# Designing a nanobody against a nodulation regulator from Hyphomicrobiales

The site posed two chemical problems at once. One part was rich in lysine and arginine, whose positive charges are costly to bury without partners, while the neighbouring part displayed leucine and isoleucine, which call for a close nonpolar fit. The target was a Hyphomicrobiales transcriptional regulatory protein, described as a nodulation competitiveness determinant, and the binder was a 122-residue nanobody.

Target sequence: MTNESDTRSAELAELTADIVSAYVSNNPLPVSGLPDVIASVHASLSGLGTPIPPVAEPQTPAVNPKKSVTPDFIICLEDGKKFKSLKRHLSTDFGLTPDAYRAKWNLPHDYPMTAPNYAAQRSQLAKSIGLGRKAEPVAPAKKARKRNVKA

Starting nanobody: DVQLVESGGGSVQAGGSLRLSCAASGRGFRIYSMAWFRQAPGKEREFVVAISWRDRSTSYADSVKGRFTISVDNAKDTVYLQMNSLKPEDTAVYYCAALLEDSETQDLRIYWGLGTQVTVSS

A model of the two together, with the target as the first chain:
Amino acid sequence: MTNESDTRSAELAELTADIVSAYVSNNPLPVSGLPDVIASVHASLSGLGTPIPPVAEPQTPAVNPKKSVTPDFIICLEDGKKFKSLKRHLSTDFGLTPDAYRAKWNLPHDYPMTAPNYAAQRSQLAKSIGLGRKAEPVAPAKKARKRNVKA
Amino acid sequence: DVQLVESGGGSVQAGGSLRLSCAASGRGFRIYSMAWFRQAPGKEREFVVAISWRDRSTSYADSVKGRFTISVDNAKDTVYLQMNSLKPEDTAVYYCAALLEDSETQDLRIYWGLGTQVTVSS
């Protein structure tokens, strides 16, 4: 059973060989100098495995992510502010896409960007000015229309 | 204090064309959709056409399909209604409507213009 350390070591050896091969194709090198080049390339690649994150501090969300979504608003985990829809706020103030925001806070891929009641209100208002009209109307909720009086 | 201002109305002979425009002006709003309605004398206001600002999907009343075309100029927050093959039945006051979101509060409201008269003579 191969552990991940052995697999990584084999991959590093292959990458080292590839880089050294490319180098010597364009740079004459005595055979006596080859071990040093191999060691240098391998060491450089090995150092890439140690994270040098420019940001290592733990990022604490402004509120509990499990409690950040309510029917009427979503609480932004970056700053604790309430929004009916997050997408523009994330883009404008933090440069985050919805996918980047979800990844940053380990949120489900279906974590909403719009509060449910706001989305429903928006849909209802869009219909009232004519978007989403159907070719076949559902049985319409009957309004008291003056048309019934005109015979 | 958002305002919708219609223009482009007038008189034309049957078979002619007119182009209406409606500009949304003011500060601090986003447009979700815009629409045209019309009201002929003695009749109720009726739907003509709507367009989604986001994906440009449209919905036309059957009475105007093939004759009217809605389009947008996103940079000017303006919608246009190209009206071709006009009929006397198209005579009405044409009203612009918009579903707008306040940028600060995210409140949604429908705003209406004052209307522009279109008269089609036989």

All structures and binding effects here came from computation, and none was measured. Residues are numbered sequentially along each chain, without an antibody numbering scheme, and belong to the nanobody unless marked as the target's.

In the starting model, framework residues F37 and F47 joined parts of all three binding loops (CDR1, CDR2 and CDR3) to cover the target's nonpolar patch of L125, A126, I129, G130 and L131. CDR3 also made polar contacts with target K84, S85 and Y118, while CDR1 faced target R88 and R122. A script chose the swaps, and each mutant was built from and compared with the best design so far, called the reference.

1. Y32->D/T105->V replaced a CDR1 tyrosine that lay against target R122 and hydrogen-bonded to it, and a CDR3 threonine that grazed target K84. My prediction was that the pair greatly weakened binding, so the starting design remained the reference. The mutant could not be placed reliably on the target. Aspartate might seem a natural partner for arginine, but it may have been too short to replace the ring's contact. The valine could also have contributed.

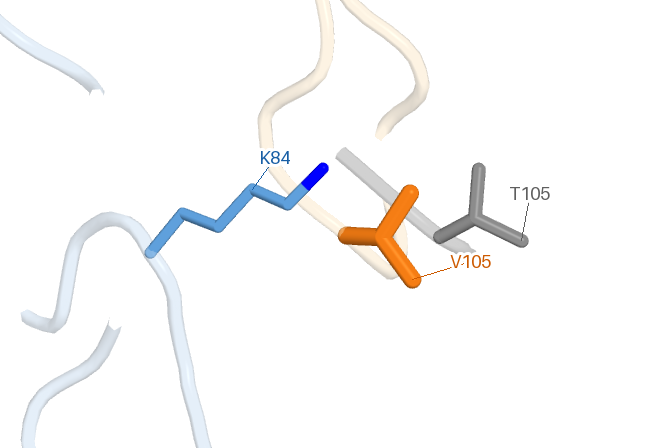
T105->V near target K84, overlaid on the earlier pose, with the old side chain gray, the new one orange and the target residue blue. The close-ups each come from a single predicted structure, whose polar contacts are dashed; the discussion ignores those that don't recur across predictions.

2. L99->R/L108->F changed two CDR3 leucines. L99 rested on target L125 and A126, and L108 nestled among target Y118, Q121, R122 and L125. In simulations of the complex, this mutant was predicted to bind far less favorably than the reference and was dropped. No dependable pose emerged. Either a charge against nonpolar surface or a rigid ring in a space fitted to leucine could have been responsible.

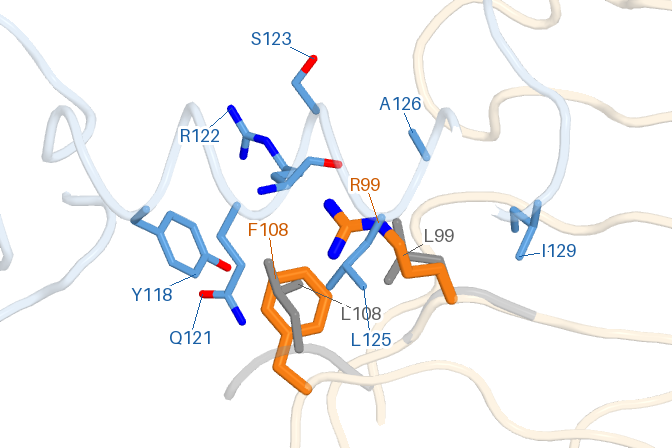
L99->R/L108->F overlaid on the earlier pose, among target residues including Y118, R122, L125 and A126.

3. S33->A removed the hydroxyl from a CDR1 serine that touched target L131. The model suggested that affinity was higher than before, and this mutant became the reference. Alanine kept the contact, and A97 now met target I129. A hydroxyl pays a price for leaving water when it finds no new partner, so a plain methyl group probably suited these greasy surroundings better.

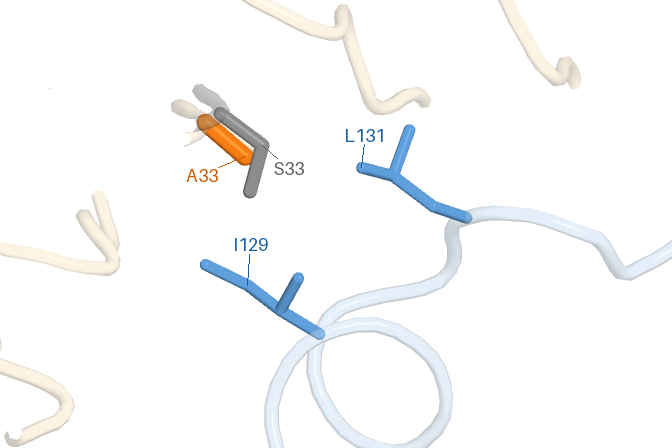
S33->A beside target I129 and L131.

4. E101->S/S103->K altered two CDR3 positions. E101 had hydrogen-bonded to target Y118, whereas S103 had no lasting contact. I expected from the calculation that these swaps weakened binding severely, and neither was kept. The complex had no trustworthy arrangement to inspect. Removing a negative charge and adding a positive one plausibly worked against such a basic site, and serine may also have fallen short of the tyrosine.

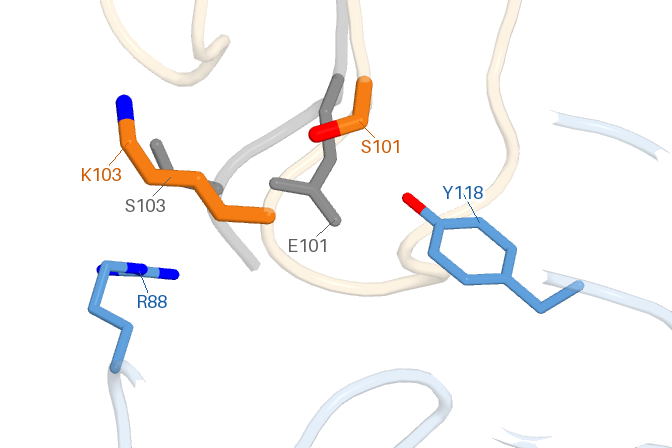
E101->S/S103->K overlaid on the earlier pose, with target R88 and Y118.

5. A98->Y/D107->E enlarged two CDR3 residues, an alanine that brushed target I129 and an aspartate that formed a salt bridge with target K84. The mutant was computed to bind much less favorably than the reference, which stayed in place. Tyrosine still only brushed target I129, and glutamate found no steady partner. Its extra methylene may have put the same charge in the wrong place, although the bulky tyrosine could also have disturbed the loop.

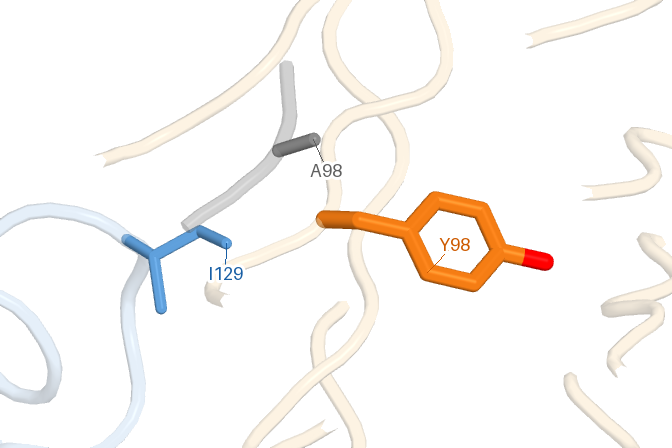
A98->Y next to target I129.

6. Q106->N/D107->W changed adjacent CDR3 residues. Q106 lay against target K84 and hydrogen-bonded to the backbone of target K84 and S85, while D107 paired with that lysine's charge. The model put affinity far lower than before, and the mutant was set aside. Its binding position was uncertain. Shortening the amide and removing the acid may have loosened two neighbouring holds on one target loop.

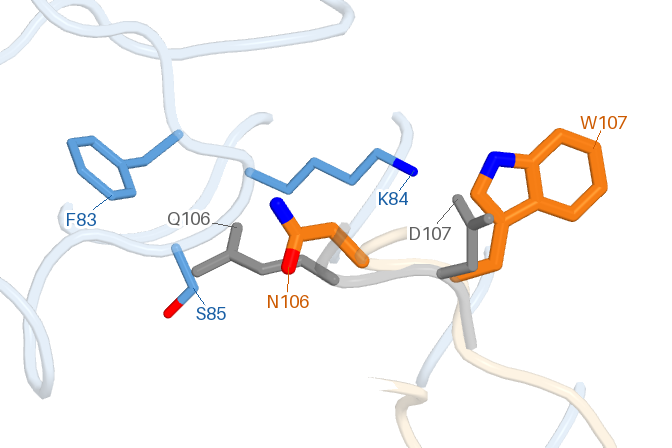
Q106->N/D107->W overlaid on the earlier pose, beside target F83, K84 and S85.

7. Q106->W/I110->Q exchanged the same backbone-binding glutamine, along with a CDR3 isoleucine that covered target L125 and I129. My prediction was much weaker binding, and the reference stood. No convincing pose was found. Tryptophan cannot reproduce an amide's hydrogen bonding, and glutamine is a polar substitute for a nonpolar contact, so either swap could have mismatched its surroundings.

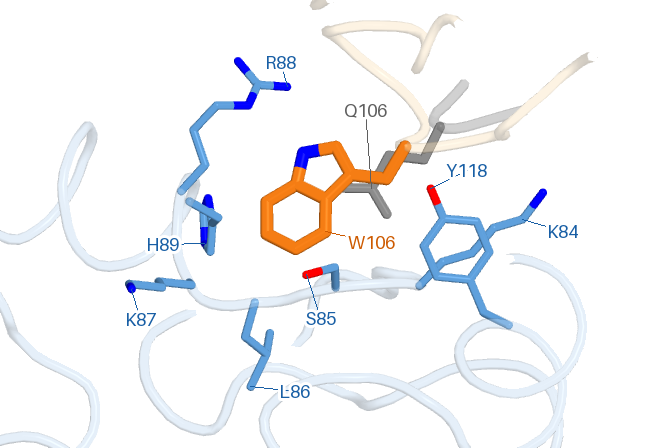
Q106->W overlaid on the earlier pose, with target K84 through H89 and Y118.

8. Y32->I/A50->G replaced the CDR1 ring lying on target R122 and a CDR2 methyl group that touched target G130 and L131. In simulations, the mutant was predicted to bind far less favorably than the reference and was discarded. The nanobody shifted, leaving I32 just grazing target L131 and G50 just grazing target I129. A35 and A97 lost target I129, and S52 lost target L131. The nonpolar fit seemed to have loosened broadly, perhaps through glycine's flexibility or isoleucine's branching close to the backbone.

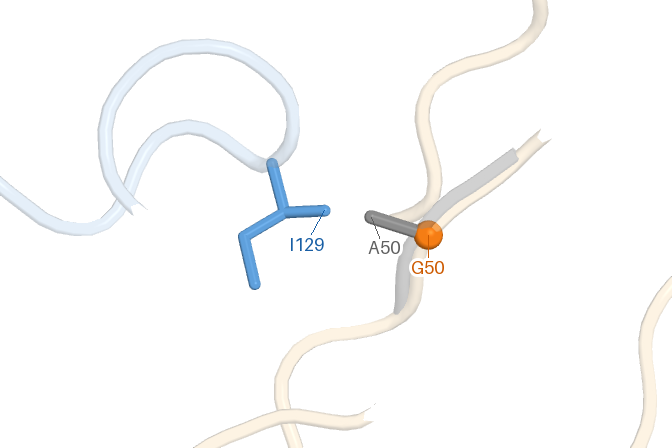
A50->G near target I129, with the old binder laid onto the new pose.

9. Q106->N, this time alone, shortened the CDR3 side chain that reached the backbone of target K84 and S85. The model suggested that affinity fell sharply, so glutamine stayed. The mutant had no reliable pose. Since asparagine carries the same amide on a chain one methylene shorter, reach was the likely problem: backbone atoms cannot easily move to meet a shorter partner. This swap was also sufficient to account for mutant 6, which therefore said little about position 107.

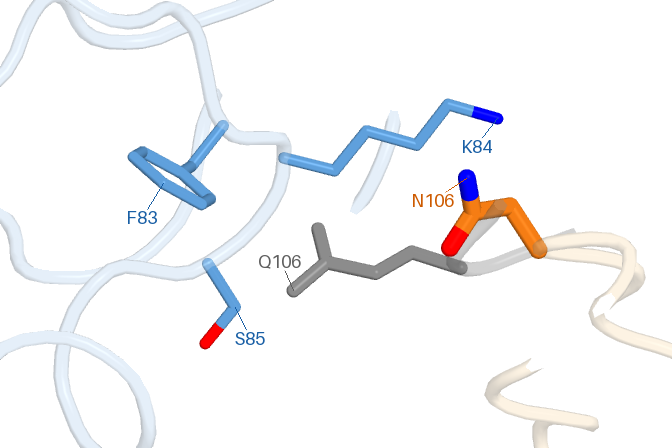
Q106->N beside target F83, K84 and S85.

10. R30->W/Q106->D replaced a CDR1 arginine that sat near the like charge of target R88, together with the glutamine bonded to target K84 and S85. I expected from the modelling that binding was greatly weakened, and both swaps were left behind. In a shifted pose, W30 scarcely met target R88. D106 bonded to target K84 through its own backbone, and D107 lost its salt bridge. Another short side chain at 106 was a plausible cause, though the tryptophan's effect could not be separated.

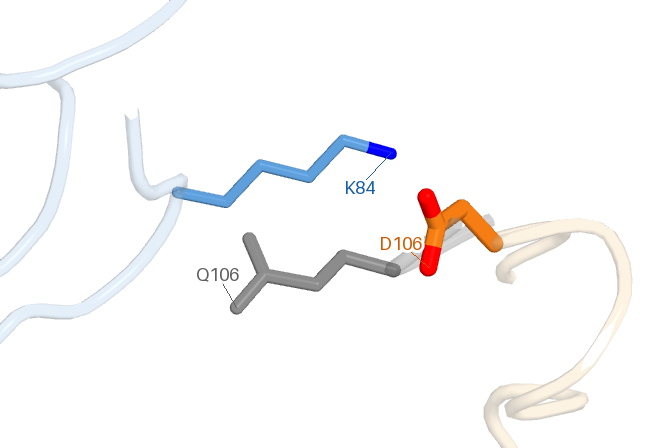
Q106->D near target K84, with the old binder laid onto the new pose.

11. R30->Y/R54->E removed two arginines, the one in CDR1 near target R88 and one in CDR2 with no steady contact. In simulations, this mutant was predicted to bind more favorably than the reference and replaced it, carrying A33 along. Y30 lay against target R88, E54 lightly touched target R122, and E101 gained a salt bridge to target R88, although A97 lost target I129. Less repulsion from the basic site probably helped, but both swaps reduced positive charge and neither could claim the gain alone.

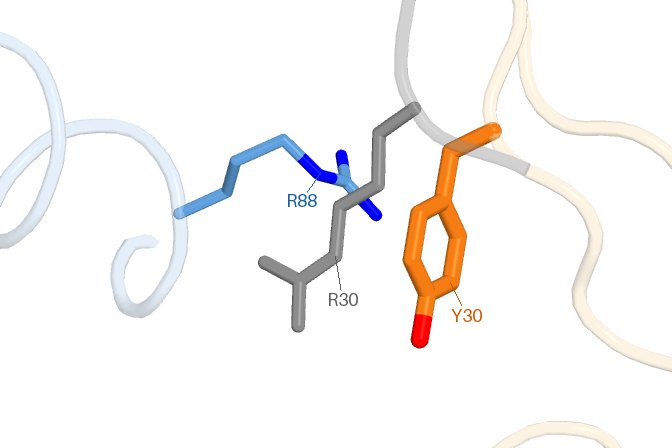
R30->Y beside target R88.

12. A50->L/E101->F changed the CDR2 alanine against target G130 and L131, and the CDR3 glutamate that now engaged both target R88 and Y118. The model left affinity far below that of the reference, which was retained. The pose moved. L50 touched target I129 and L131, while F101 met target V69, T70, P71, P116 and Y118. CDR1 gained contacts with target K66, T70 and P71, but Y30 left target R88, and F37 and F47 left target I129. The new contacts apparently did not repay the loss of the old ones.

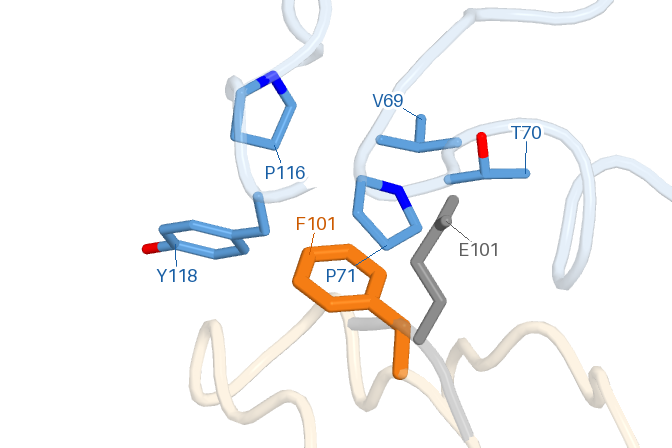
E101->F with target V69, T70, P71, P116 and Y118, the old binder laid onto the new pose.

13. S52->E put a longer, acidic side chain at a CDR2 position touching target L131. My prediction was that binding stayed about the same, and the reference did not change. Glutamate preserved the contact, and nearby E54 gained a salt bridge with target K87. The contacts did not explain why this brought no benefit, although exposed ion pairs often gain little over their interactions with water.

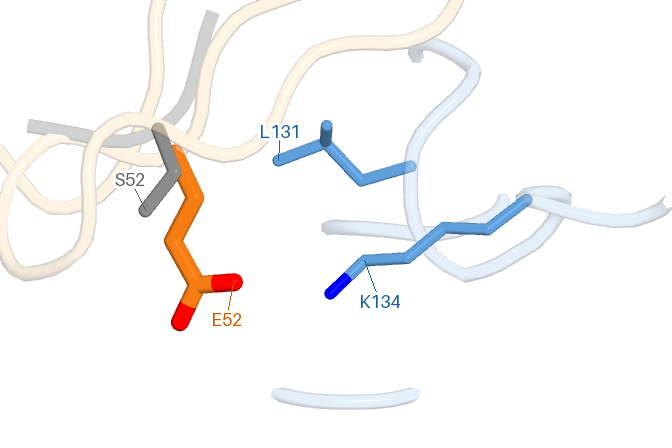
S52->E with target L131 and K134.

14. E101->L removed the CDR3 carboxylate that paired with target R88 and hydrogen-bonded to target Y118. The mutant was computed to bind far less favorably than the reference, so glutamate was kept. No pose could be assigned with confidence. Leucine offers comparable bulk but can make neither polar interaction. This single swap pointed to the carboxylate as the important feature, consistent with the mutants carrying serine or phenylalanine here.

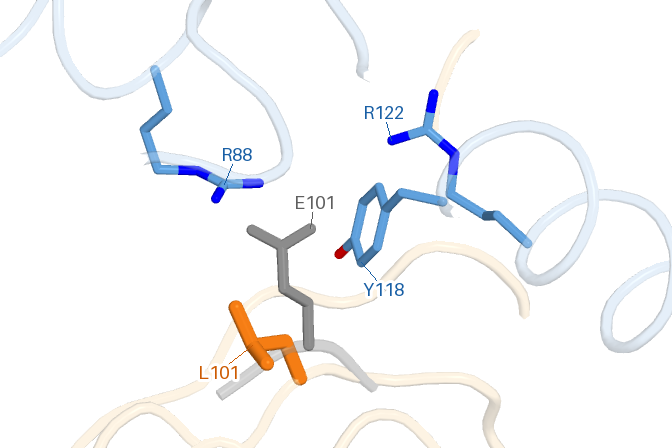
E101->L overlaid on the earlier pose, with target R88, Y118 and R122.

15. L99->Y/D107->G replaced the CDR3 leucine on target L125 and A126 and the aspartate paired with target K84. The model suggested a large drop in affinity, and the mutant went no further. Its placement was unresolved. Tyrosine may have crowded the target helix, while glycine removed the acid and may have made the loop too flexible.

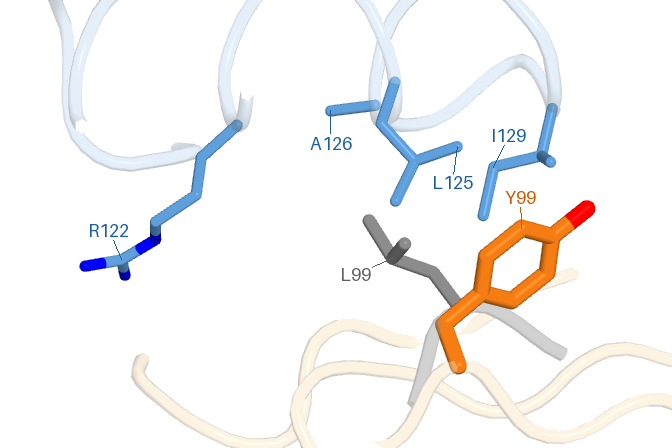
L99->Y among target R122, L125, A126 and I129.

16. Y32->L/S52->E changed the CDR1 tyrosine, then resting on target R122 and A126, and the CDR2 serine on target L131. I expected from the calculation that the pair strengthened binding, and it became the reference. L32 touched target R122, E52 touched target L131, and E54 again bridged to target K87, while the backbone of Q106 lost a hydrogen bond to target Y118. Because S52->E alone had been neutral, the comparison pointed to leucine, at least in the company of E52. Its shape may have fitted better than the ring, though the contacts did not show why. Aspartate and isoleucine had been tried here only with other swaps, so neither offered a clean comparison.

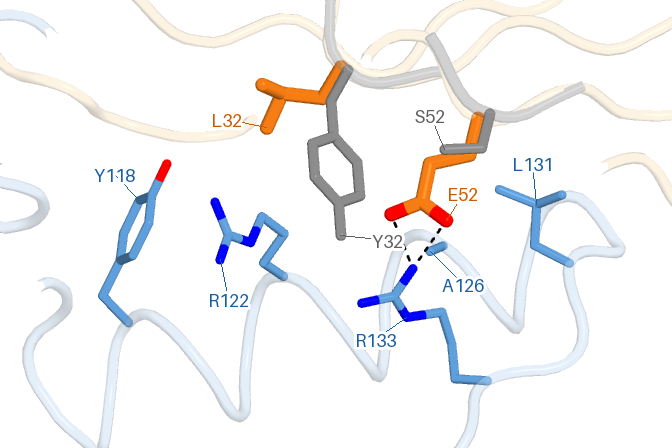
Y32->L/S52->E with target Y118, R122, A126, L131 and R133.

17. A33->Y/E52->R enlarged the CDR1 alanine, now only skimming target I129 and L131, and reversed the charge of the CDR2 glutamate on target L131. In simulations, the mutant was predicted to bind less favorably than the reference and was not adopted. Y33 pressed against target A126, I129 and L131, but the nanobody shifted. R52 hardly reached target L131, A35 lost target I129, and L99 lost target A126. The ring may have propped its neighbours away from the surface, and the added positive charge may also have hurt.

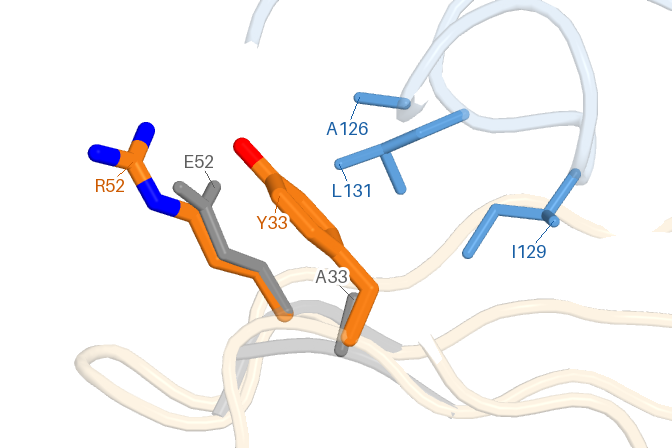
A33->Y/E52->R with target A126, I129 and L131, the old binder laid onto the new pose.

18. A33->G/D107->P removed the CDR1 methyl group near target I129 and L131 and the CDR3 acid paired with target K84. The model placed affinity much lower than before, and the reference held. G33 grazed target L131, P107 had no stable contact, and Q106 lost its hold on target K84. In the shifted pose, A50 traded target L131 for G130, L99 reached target L131, and E52 bonded to the backbone of target G132. Proline may have reshaped CDR3 as well as removing the salt bridge, though glycine's share was unknown.

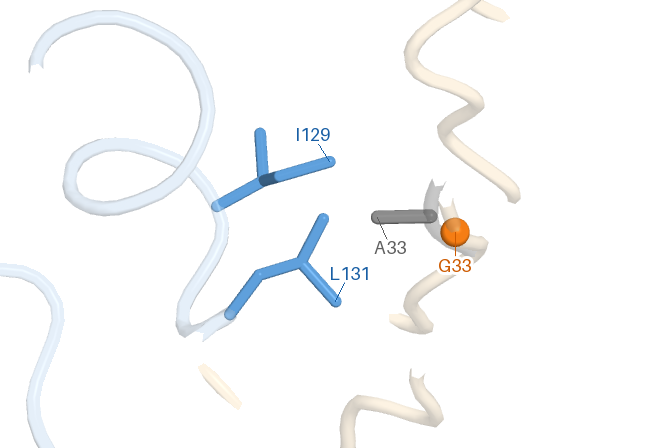
A33->G beside target I129 and L131.

The best design overall was mutant 16, which carried R30->Y/Y32->L/S33->A/S52->E/R54->E. It was predicted to bind far more favorably than the starting nanobody, and its interface was modelled with confidence.

Final nanobody: DVQLVESGGGSVQAGGSLRLSCAASGRGFYILAMAWFRQAPGKEREFVVAIEWEDRSTSYADSVKGRFTISVDNAKDTVYLQMNSLKPEDTAVYYCAALLEDSETQDLRIYWGLGTQVTVSS

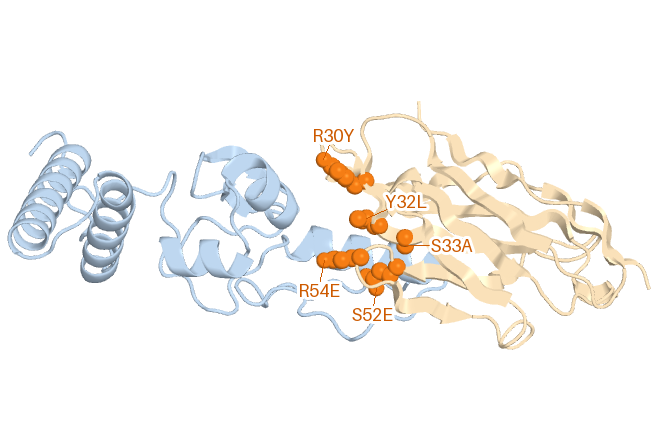
The whole final complex, with the target pale blue, the binder pale orange and side chains that differ from the start as orange spheres.

For the target's basic region, the predictions favored precisely placed polar groups in CDR3. The clearest cases, each supported by a single swap, were glutamine at 106 to reach the backbone of target K84 and S85, and glutamate at 101 to engage target R88 and Y118. Aspartate at 107, paired with target K84, also appeared worth keeping, although it was never changed alone. Around these, the favored combination was tyrosine at 30 against target R88, leucine at 32 against target R122, and glutamate at 54 near target K87.

For the nonpolar patch, the predictions favored retaining L99, L108 and I110 around target L125, with A35, F37 and F47, which were never varied, covering target I129. Alanine suited positions 33 and 50, while 52 accepted serine or glutamate. The changes to avoid, on this computed evidence, were shortening Q106 and removing the acid at 101. With less certainty, because the swaps came in pairs, the predictions also argued against added positive charge and against bulky residues or glycine where an alanine already fitted.